# Editing a minibinder against a Ruminococcus phage structural protein

Our target is a phage structural protein from Ruminococcus sp., or possibly one domain of it.

Target sequence: MANGAPIVFDPSQSTTTIDNTYITGFGSTAISFSYNQDAVSAEAGIDGAVVFSKNNAKLGTGTIPMKISSPQYPMMLELAKNGKMFSIWTTDKSSGRRAGGNWAMFTKVPDHTFDATDVTFNVLIADLDIGSC

Starting minibinder: SNFNLSEEEVNEVIEIVGPKAPKKIAEVVKKYKGYPSEEIHKKIEEELQPLFMEAIDEVLEKRRKKVLKKLN

The predicted pose of the binder on its target:
Amino acid sequence: MANGAPIVFDPSQSTTTIDNTYITGFGSTAISFSYNQDAVSAEAGIDGAVVFSKNNAKLGTGTIPMKISSPQYPMMLELAKNGKMFSIWTTDKSSGRRAGGNWAMFTKVPDHTFDATDVTFNVLIADLDIGSC
Amino acid sequence: SNFNLSEEEVNEVIEIVGPKAPKKIAEVVKKYKGYPSEEIHKKIEEELQPLFMEAIDEVLEKRRKKVLKKLN
């Protein structure tokens, strides 16, 4: 599996938690995660950084499509407004494959546009882990 | 804090944080060896949050300078 290929989840076939809260009211596009740095793993581990030398040390990004009507939309805006770090995990129900991390922060909140019913949040994840459960 | 970073700005944050975040995590894990995992998780959060905010602030300062140049 080469770097740069995102993993995508169909929101209707997945469960997602953000800040330990189940999220509903996703938009119509895919939830996605991708690693952003490919030169990460083995060279970092001189001082006992072994704990995060592979998956947990990889920075990544996520894209979360939401409907403005989502019950969790206000909570996500508060996390973004406060610059709070949070956990984010998405799991595909059928395969059990999941992606996410323990230390994520929003980097983009949706712009208010005249006709937006689906909007997008972007996250930066310090420890992106893409794997199977 | 200021949100709506562009894709270029996010990449700049990643370049700043990427070399530092694994080191911070390793330092906390080592410092708090033997503590309950929930406490270690919170200590890591306490170290990473300012690291990310410092990087974001640096990138936002770069944005501010670009805006000022456009006004001239």
């Amino acid at each position: 599996m080469a770097n740069g290929a995102p993993i995508v989840f169909d929101p209707s076939q997945s469960t997602t938690t953000i800040d330990n809260t189940y999220i509903t009211g996703f938009g119509s596009t895919a939830i996605s995660f991708s690693y952003n740095q490919d030169a990460v793993s083995a060279e970092a581990g001189i001082d006992g950084a072994v704990v995060f030398s592979k998956n947990n040390a990889k920075l990544g990004t996520g894209t979360i499509p939401m409907k403005i009507s989502s019950p969790q939309y206000p909570m996500m805006l508060e996390l973004a407004k406060n610059g709070k770090m949070f956990s984010i995990w998405t799991t595909d129900k059928s395969s059990g494959r999941r992606a996410g991390g323990n230390w994520a922060m929003f980097t983009k909140v949706p712009d208010h546009t005249f006709d937006a019913t689906d909007v997008t949040f972007n996250v930066l994840i310090a420890d992106l882990d893409i794997g199977s459960c | 804090s200021n949100f709506n970073l562009s894709e270029e700005e996010v990449n700049e944050v990643i370049e700043i944080v990427g070399p530092k975040a694994p080191k911070k995590i390793a330092e906390v894990v080592k410092k708090y060896k033997g503590y309950p995992s929930e406490e270690i998780h919170k200590k890591i959060e306490e170290e990473l949050q300012p690291l990310f905010m410092e990087a974001i602030d640096e990138v936002l300062e770069k944005r501010r300078k670009k805006v000022l140049k456009k006004l001239n």

Every structure here is computed, and every verdict on binding comes from a prediction about the interface rather than a measurement.

## 1. Positions 44 and 49

We begin with p.Ile44Tyr and p.Gln49Val, in the binder's second helix. Ile44 rests on target Trp103, while Gln49 touches target Met85 and hydrogen-bonds to the backbone of Gly83.

This candidate is predicted to bind far worse, and it finds no reliable pose. Tyrosine may crowd the tryptophan, and valine's side chain cannot hydrogen-bond.

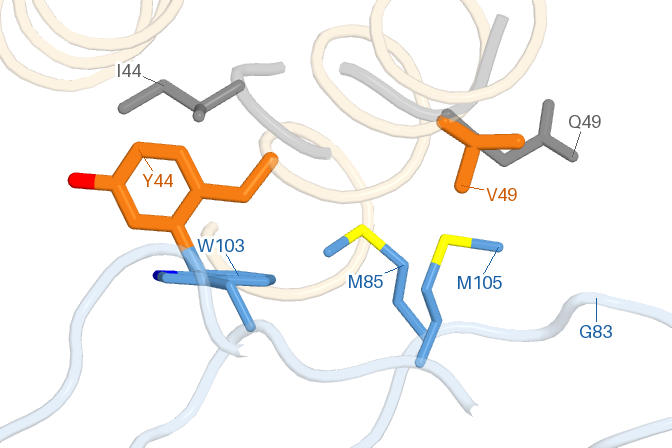
Edits p.Ile44Tyr and p.Gln49Val near target Gly83, Met85 and Trp103, with old side chains gray, new ones orange and target residues blue. Here and below, any dashes link polar atoms that lie close in one sampled model; the discussion ignores those that don't recur across predictions.

## 2. Positions 4 and 45

Next come p.Asn4Ile and p.Glu45Pro. Asn4, in the binder's opening loop, hydrogen-bonds to the backbone of target Val109. Glu45 lies against target Met85 and Trp103.

The pair is predicted to destabilize the complex severely, leaving its arrangement uncertain. Isoleucine removes a polar anchor, and proline probably disrupts the helix.

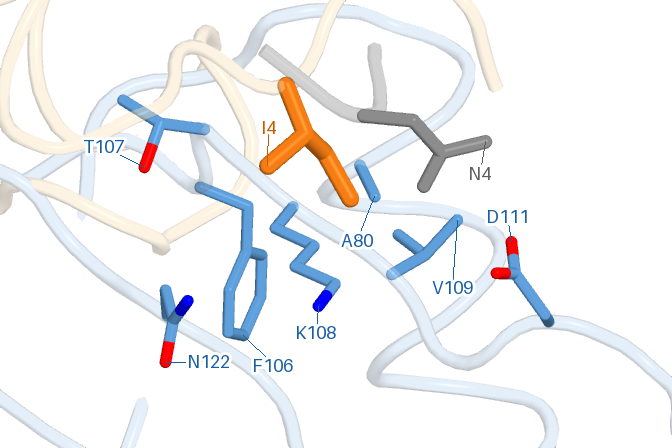
Edit p.Asn4Ile, laid onto the earlier pose, near target Lys108 and Val109.

## 3. Positions 41 and 45

Now consider p.His41Asn and p.Glu45Arg. His41 touches target Asn102 and Trp103, bonding to the latter through its own backbone. Glu45 meets target Met85 and Trp103.

These edits are predicted to improve binding, so this becomes the current lead. The pose shifts, and Asn41's side chain hydrogen-bonds to target Trp103. Arg45 keeps glutamate's partners, adds target Phe86 and bonds to Asn102's backbone. Those additions plausibly outweigh contacts lost at binder Val17 and Met53, though neither edit alone can be credited.

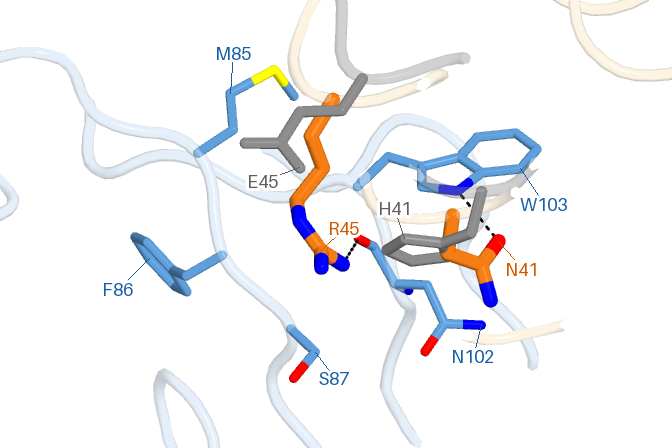
Edits p.His41Asn and p.Glu45Arg beside target Met85, Phe86, Asn102 and Trp103.

## 4. Positions 11 and 45

Here we try p.Asn11Gln and p.Arg45Lys. Asn11, in the first helix, has no steady partner, while Arg45 spans target Met85, Phe86, Asn102 and Trp103.

We get a much poorer predicted binder. Gln11 only grazes target Asn36, Lys45 retains just Trp103, and binder Asn41 stops packing against target Asn102. Keeping the positive charge apparently does not preserve arginine's contacts.

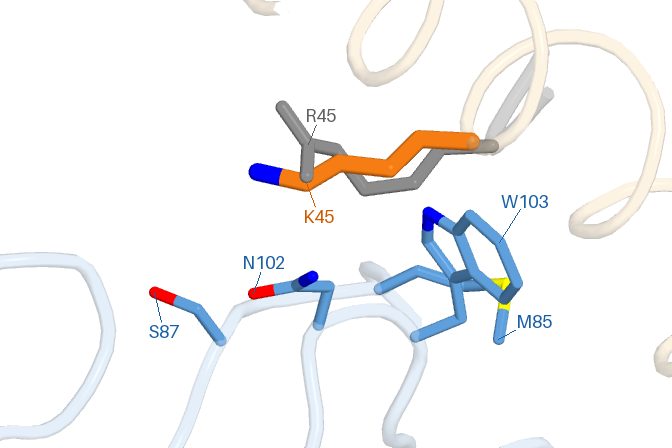
Edit p.Arg45Lys near target Met85, Asn102 and Trp103, with the old binder laid onto the new pose.

## 5. Positions 17, 18 and 45

This candidate combines p.Val17Leu, p.Gly18Ala and p.Arg45Lys. Neither first-helix residue touches the target consistently, whereas Arg45 packs there and bonds to target Asn102.

Together they are predicted to diminish binding. Leu17 reaches target Leu59, and Ala18 brushes it, but Lys45 loses target Phe86 and Asn102. The new hydrophobic packing may only partly offset that loss.

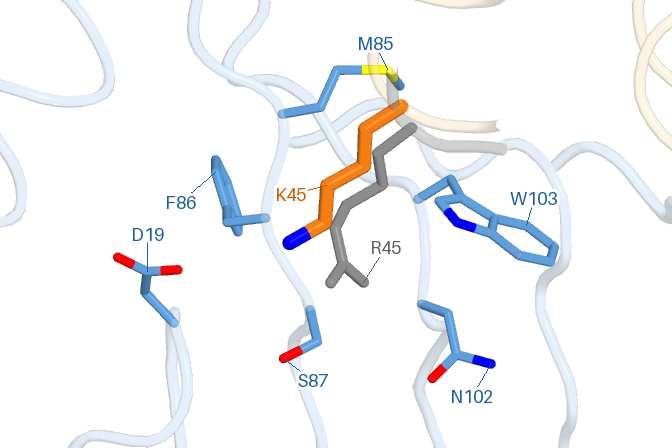
Edit p.Arg45Lys beside target Met85, Phe86, Asn102 and Trp103.

## 6. Positions 5, 38 and 45

Take p.Leu5Met, p.Glu38Asp and p.Arg45Val. Leu5 leans on target Thr107, and their backbones hydrogen-bond. Glu38 skims target Asn20, and Arg45 covers the patch around target Trp103.

The trio is predicted to impair binding sharply, with no dependable pose. Branched valine suits helices poorly, and methionine may unsettle the loop, but we cannot separate their effects.

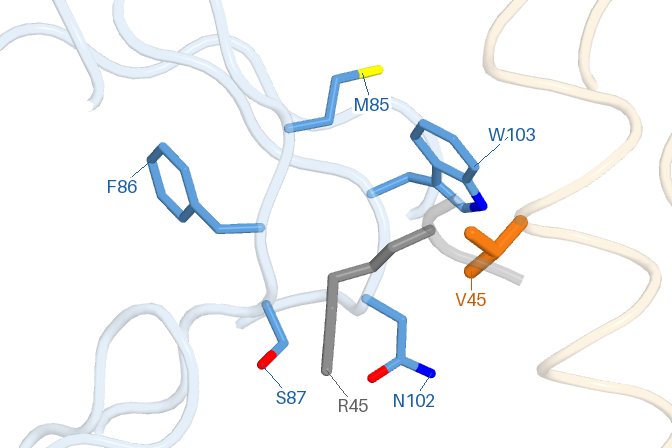
Edit p.Arg45Val near target Met85, Phe86 and Trp103.

## 7. Positions 18 and 21

We turn to p.Gly18Ala and p.Ala21Val, at first-helix positions with no steady target contact.

The result is a better predicted binder, and we carry both edits forward. Ala18 brushes target Lys54 and Leu59, and Val21 brushes Ala57 and Ala126. Binder Met53 regains target Met105, although binder Phe52 loses Met85. These light contacts explain little; replacing flexible glycine may also steady the helix.

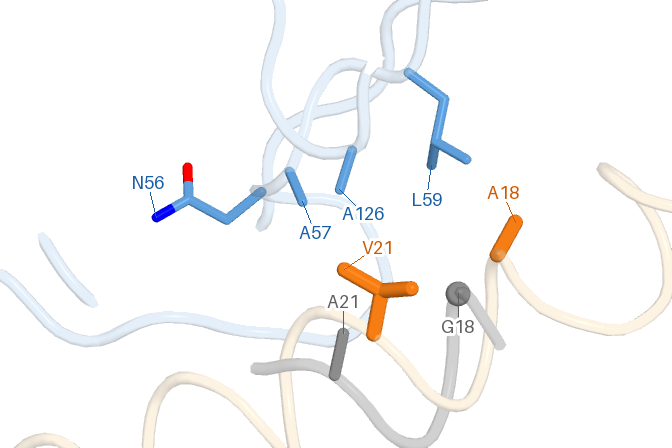
Edits p.Gly18Ala and p.Ala21Val near target Ala57, Leu59 and Ala126.

## 8. Positions 14 and 41

Our next edits are p.Ile14Lys and p.Asn41Arg. Ile14 nestles among target Asn36, Leu59 and Leu124. Asn41 touches target Asn102 and hydrogen-bonds to Trp103.

Compared with the current lead, this is predicted to bind much worse, and no convincing complex emerges. A charge between leucines is probably costly, and arginine may be too long for position 41.

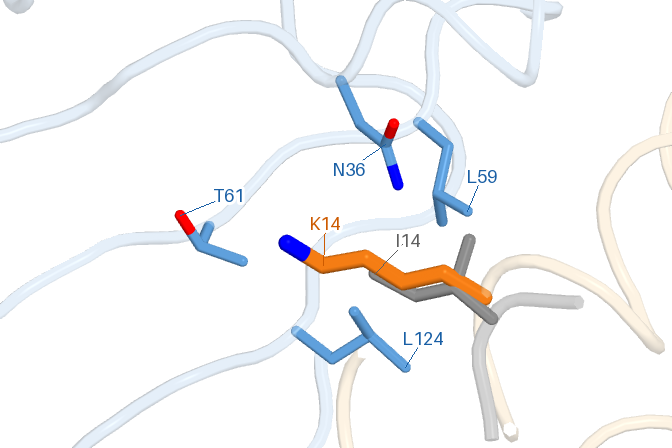
Edit p.Ile14Lys among target Asn36, Leu59 and Leu124.

## 9. Positions 41 and 56

What about p.Asn41Asp and p.Ile56Val? Asn41 bonds to target Trp103 beside Asn102, and Ile56 just reaches target Met105.

Modest as they look, they are predicted to diminish binding greatly. Asp41 bonds to target Asn102 instead of Trp103. Val56 still grazes Met105, but binder Met53 loses it. The new charge and thinner packing could both contribute.

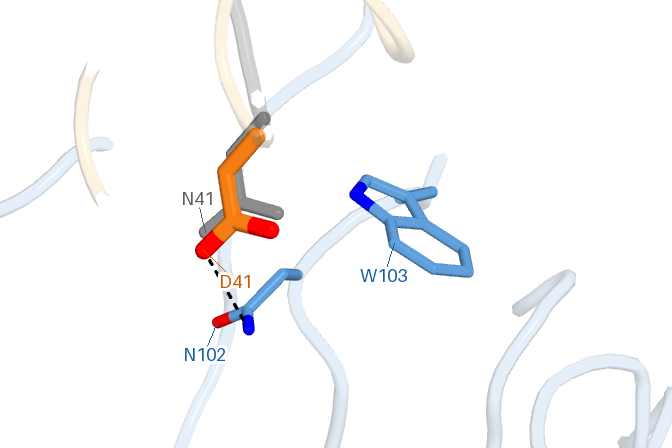
Edit p.Asn41Asp beside target Asn102 and Trp103.

## 10. Positions 21 and 45

Now we pair p.Val21Ile with p.Arg45Lys. Val21 lightly touches target Ala57 and Ala126, while Arg45 reaches from target Met85 to Asn102.

This is a far poorer predicted binder. Ile21 merely grazes target Leu59, and Lys45 holds only Trp103. Every lysine candidate has fallen behind and cost binder Asn41 its packing on target Asn102, which suggests a shared cause.

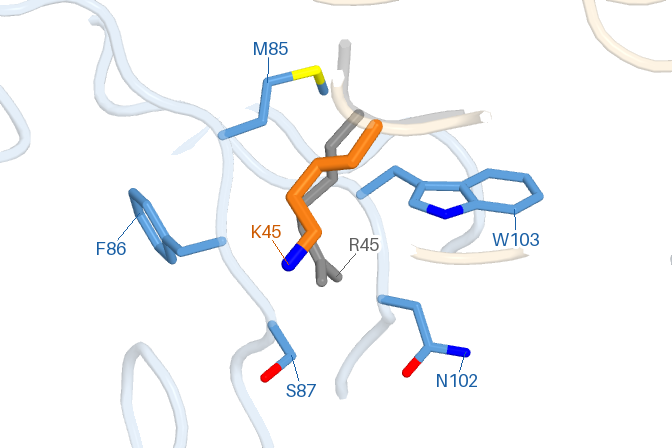
Edit p.Arg45Lys near target Phe86, Asn102 and Trp103.

## 11. Positions 45, 49 and 52

Here are p.Arg45Tyr, p.Gln49Phe and p.Phe52Tyr, along one face of the second helix. Arg45 and Gln49 bond to the target backbone at Asn102 and Gly83, respectively. Binder Phe52 sits against target Met105, Leu124 and Ala126.

The combination is predicted to destabilize the complex greatly, and its placement is unreliable. The rings at 45 and 49 probably forfeit those bonds, while Tyr52 brings a hydroxyl to a hydrophobic patch.

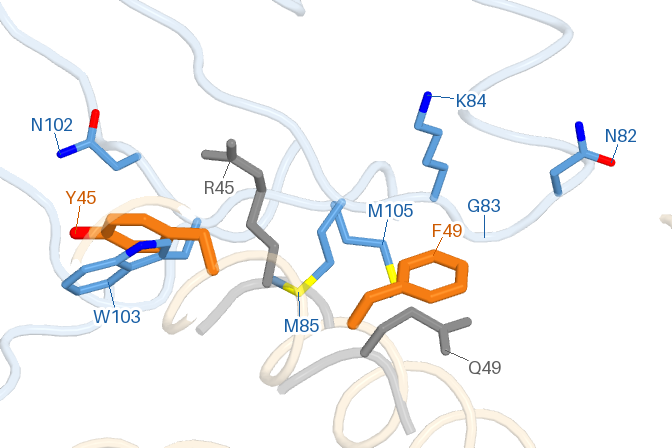
Edits p.Arg45Tyr and p.Gln49Phe, laid onto the earlier pose, near target Gly83, Met85 and Trp103.

## 12. Positions 3 and 25

Consider p.Phe3Val and p.Ile25Phe. Phe3 skims target Ala80, Gly83, Thr107 and Lys108, and Ile25 rests on target Trp103.

With both in place, the design is predicted to bind far worse and has no trustworthy pose. A ring at 25 may crowd the tryptophan, or valine may leave the loop poorly supported.

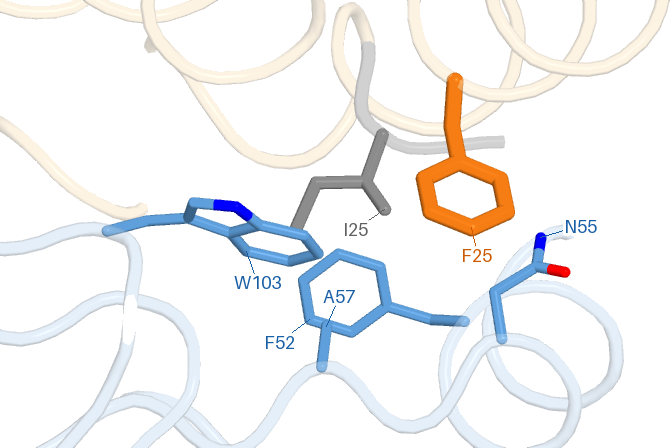
Edit p.Ile25Phe near target Asn55, Ala57 and Trp103.

## 13. Positions 15, 17 and 45

This time we make p.Glu15Lys, p.Val17Leu and p.Arg45Ala. Glu15 has no steady partner, Val17 grazes target Leu59, and Arg45 engages target Met85, Phe86, Asn102 and Trp103.

The set is predicted to boost binding, and it becomes the current lead. Lys15 makes no lasting contact, and Ala45 only brushes target Met85 and Trp103. However, Leu17 packs against target Leu59, and binder Phe52 recovers Met85. Asn41 now lies on target Trp103, bonding through its own backbone.

So arginine is dispensable in this combination. Small, helix-friendly alanine may let its neighbors settle where lysine does not, although the contacts don't fully explain the difference.

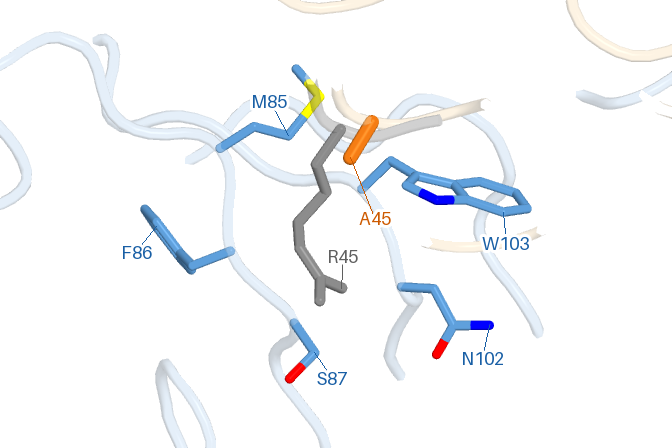
Edit p.Arg45Ala beside target Met85, Asn102 and Trp103.

## 14. Positions 10, 44 and 52

Next are p.Val10Leu, p.Ile44Phe and p.Phe52Lys. Val10 brushes target Thr61 and Thr107, and Ile44 meets target Trp103. Binder Phe52 contacts target Met85, Met105, Leu124 and Ala126.

They are predicted to impair binding severely, and the pose is unresolved. Lysine in that hydrophobic patch is a likely cause, though a ring at 44 also accompanied the first candidate's decline.

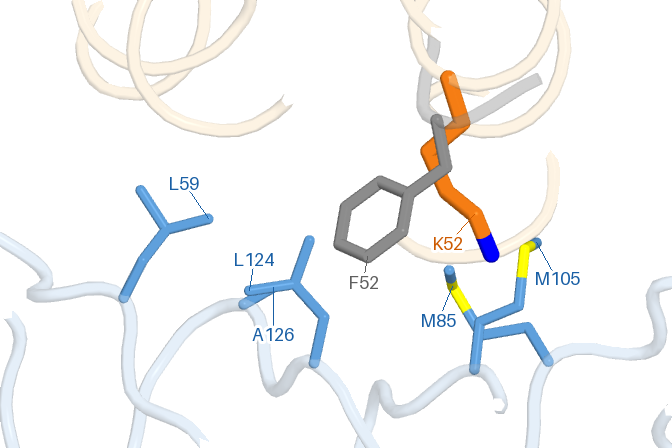
Edit p.Phe52Lys, laid onto the earlier pose, near target Met85, Met105 and Leu124.

## 15. Positions 22 and 52

We move to p.Pro22Lys and p.Phe52Asp. Pro22 touches target Asn55, and binder Phe52 covers the patch around target Met105 and Leu124.

Again we have a much poorer predicted binder without a credible pose. Burying aspartate would be costly, and losing proline may reshape the first helix.

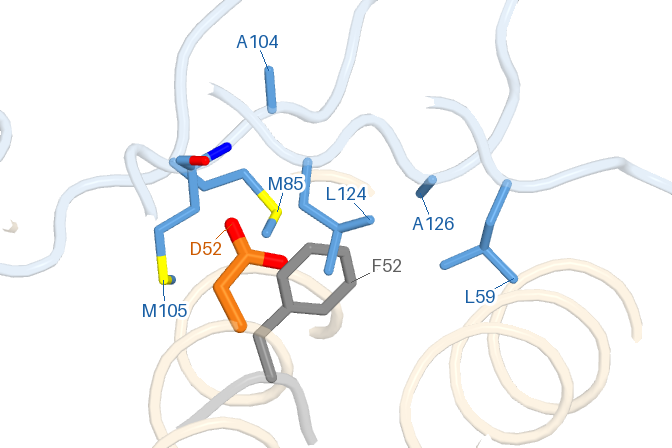
Edit p.Phe52Asp, laid onto the earlier pose, near target Met105, Leu124 and Ala126.

## 16. Positions 10 and 52

Now take p.Val10Gln and p.Phe52Ala. Val10 grazes target Thr61 and Thr107, while binder Phe52 bridges target Met85, Met105, Leu124 and Ala126.

These edits are predicted to diminish binding steeply. The pose shifts and Gln10 hydrogen-bonds to target Thr107, but Ala52 keeps only Met105, and binder Gln49 loses Met85. The new bond apparently cannot replace the ring's packing.

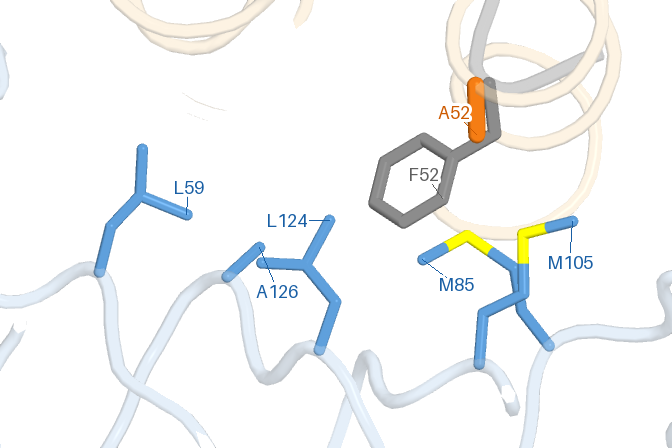
Edit p.Phe52Ala among target Met85, Met105, Leu124 and Ala126.

## What the predictions favor

Candidate 13 is the best overall, carrying p.Glu15Lys, p.Val17Leu, p.Gly18Ala, p.Ala21Val, p.His41Asn and p.Arg45Ala. It has a confidently modelled interface and is predicted to bind far better than the start.

Final sequence: SNFNLSEEEVNEVIKILAPKVPKKIAEVVKKYKGYPSEEINKKIAEELQPLFMEAIDEVLEKRRKKVLKKLN

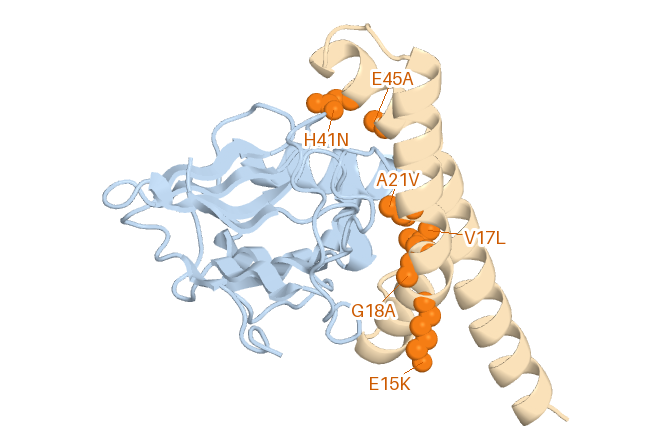
The whole final complex, with the target pale blue, the binder pale orange and side chains that differ from the start as orange spheres.

Because edits always came in groups, our lessons about single positions are inferences. The predictions favor a hydrophobic ring at binder position 52, over target Met85, Met105, Leu124 and Ala126. They favor aliphatic Ile25, Ile44 and Leu48 around target Trp103, with neutral Asn41 alongside. On the first helix, they favor Ile14 against target Leu124, Leu17 against Leu59 and Val21 against Ala126.

Hydrogen bonds to the target backbone complete the interface: binder Asn4 to Val109, Leu5 to Thr107 and Gln49 to Gly83. Position 45 accommodates arginine or alanine, while candidates with lysine, proline, valine or tyrosine there fare worse.

The predictions argue against charges at 14, 41 or 52, rings at 25 or 44, and hydrophobic replacements for Asn4 or Gln49. Above all, they favor keeping binder Phe52, since every candidate that replaces it is predicted to bind far worse.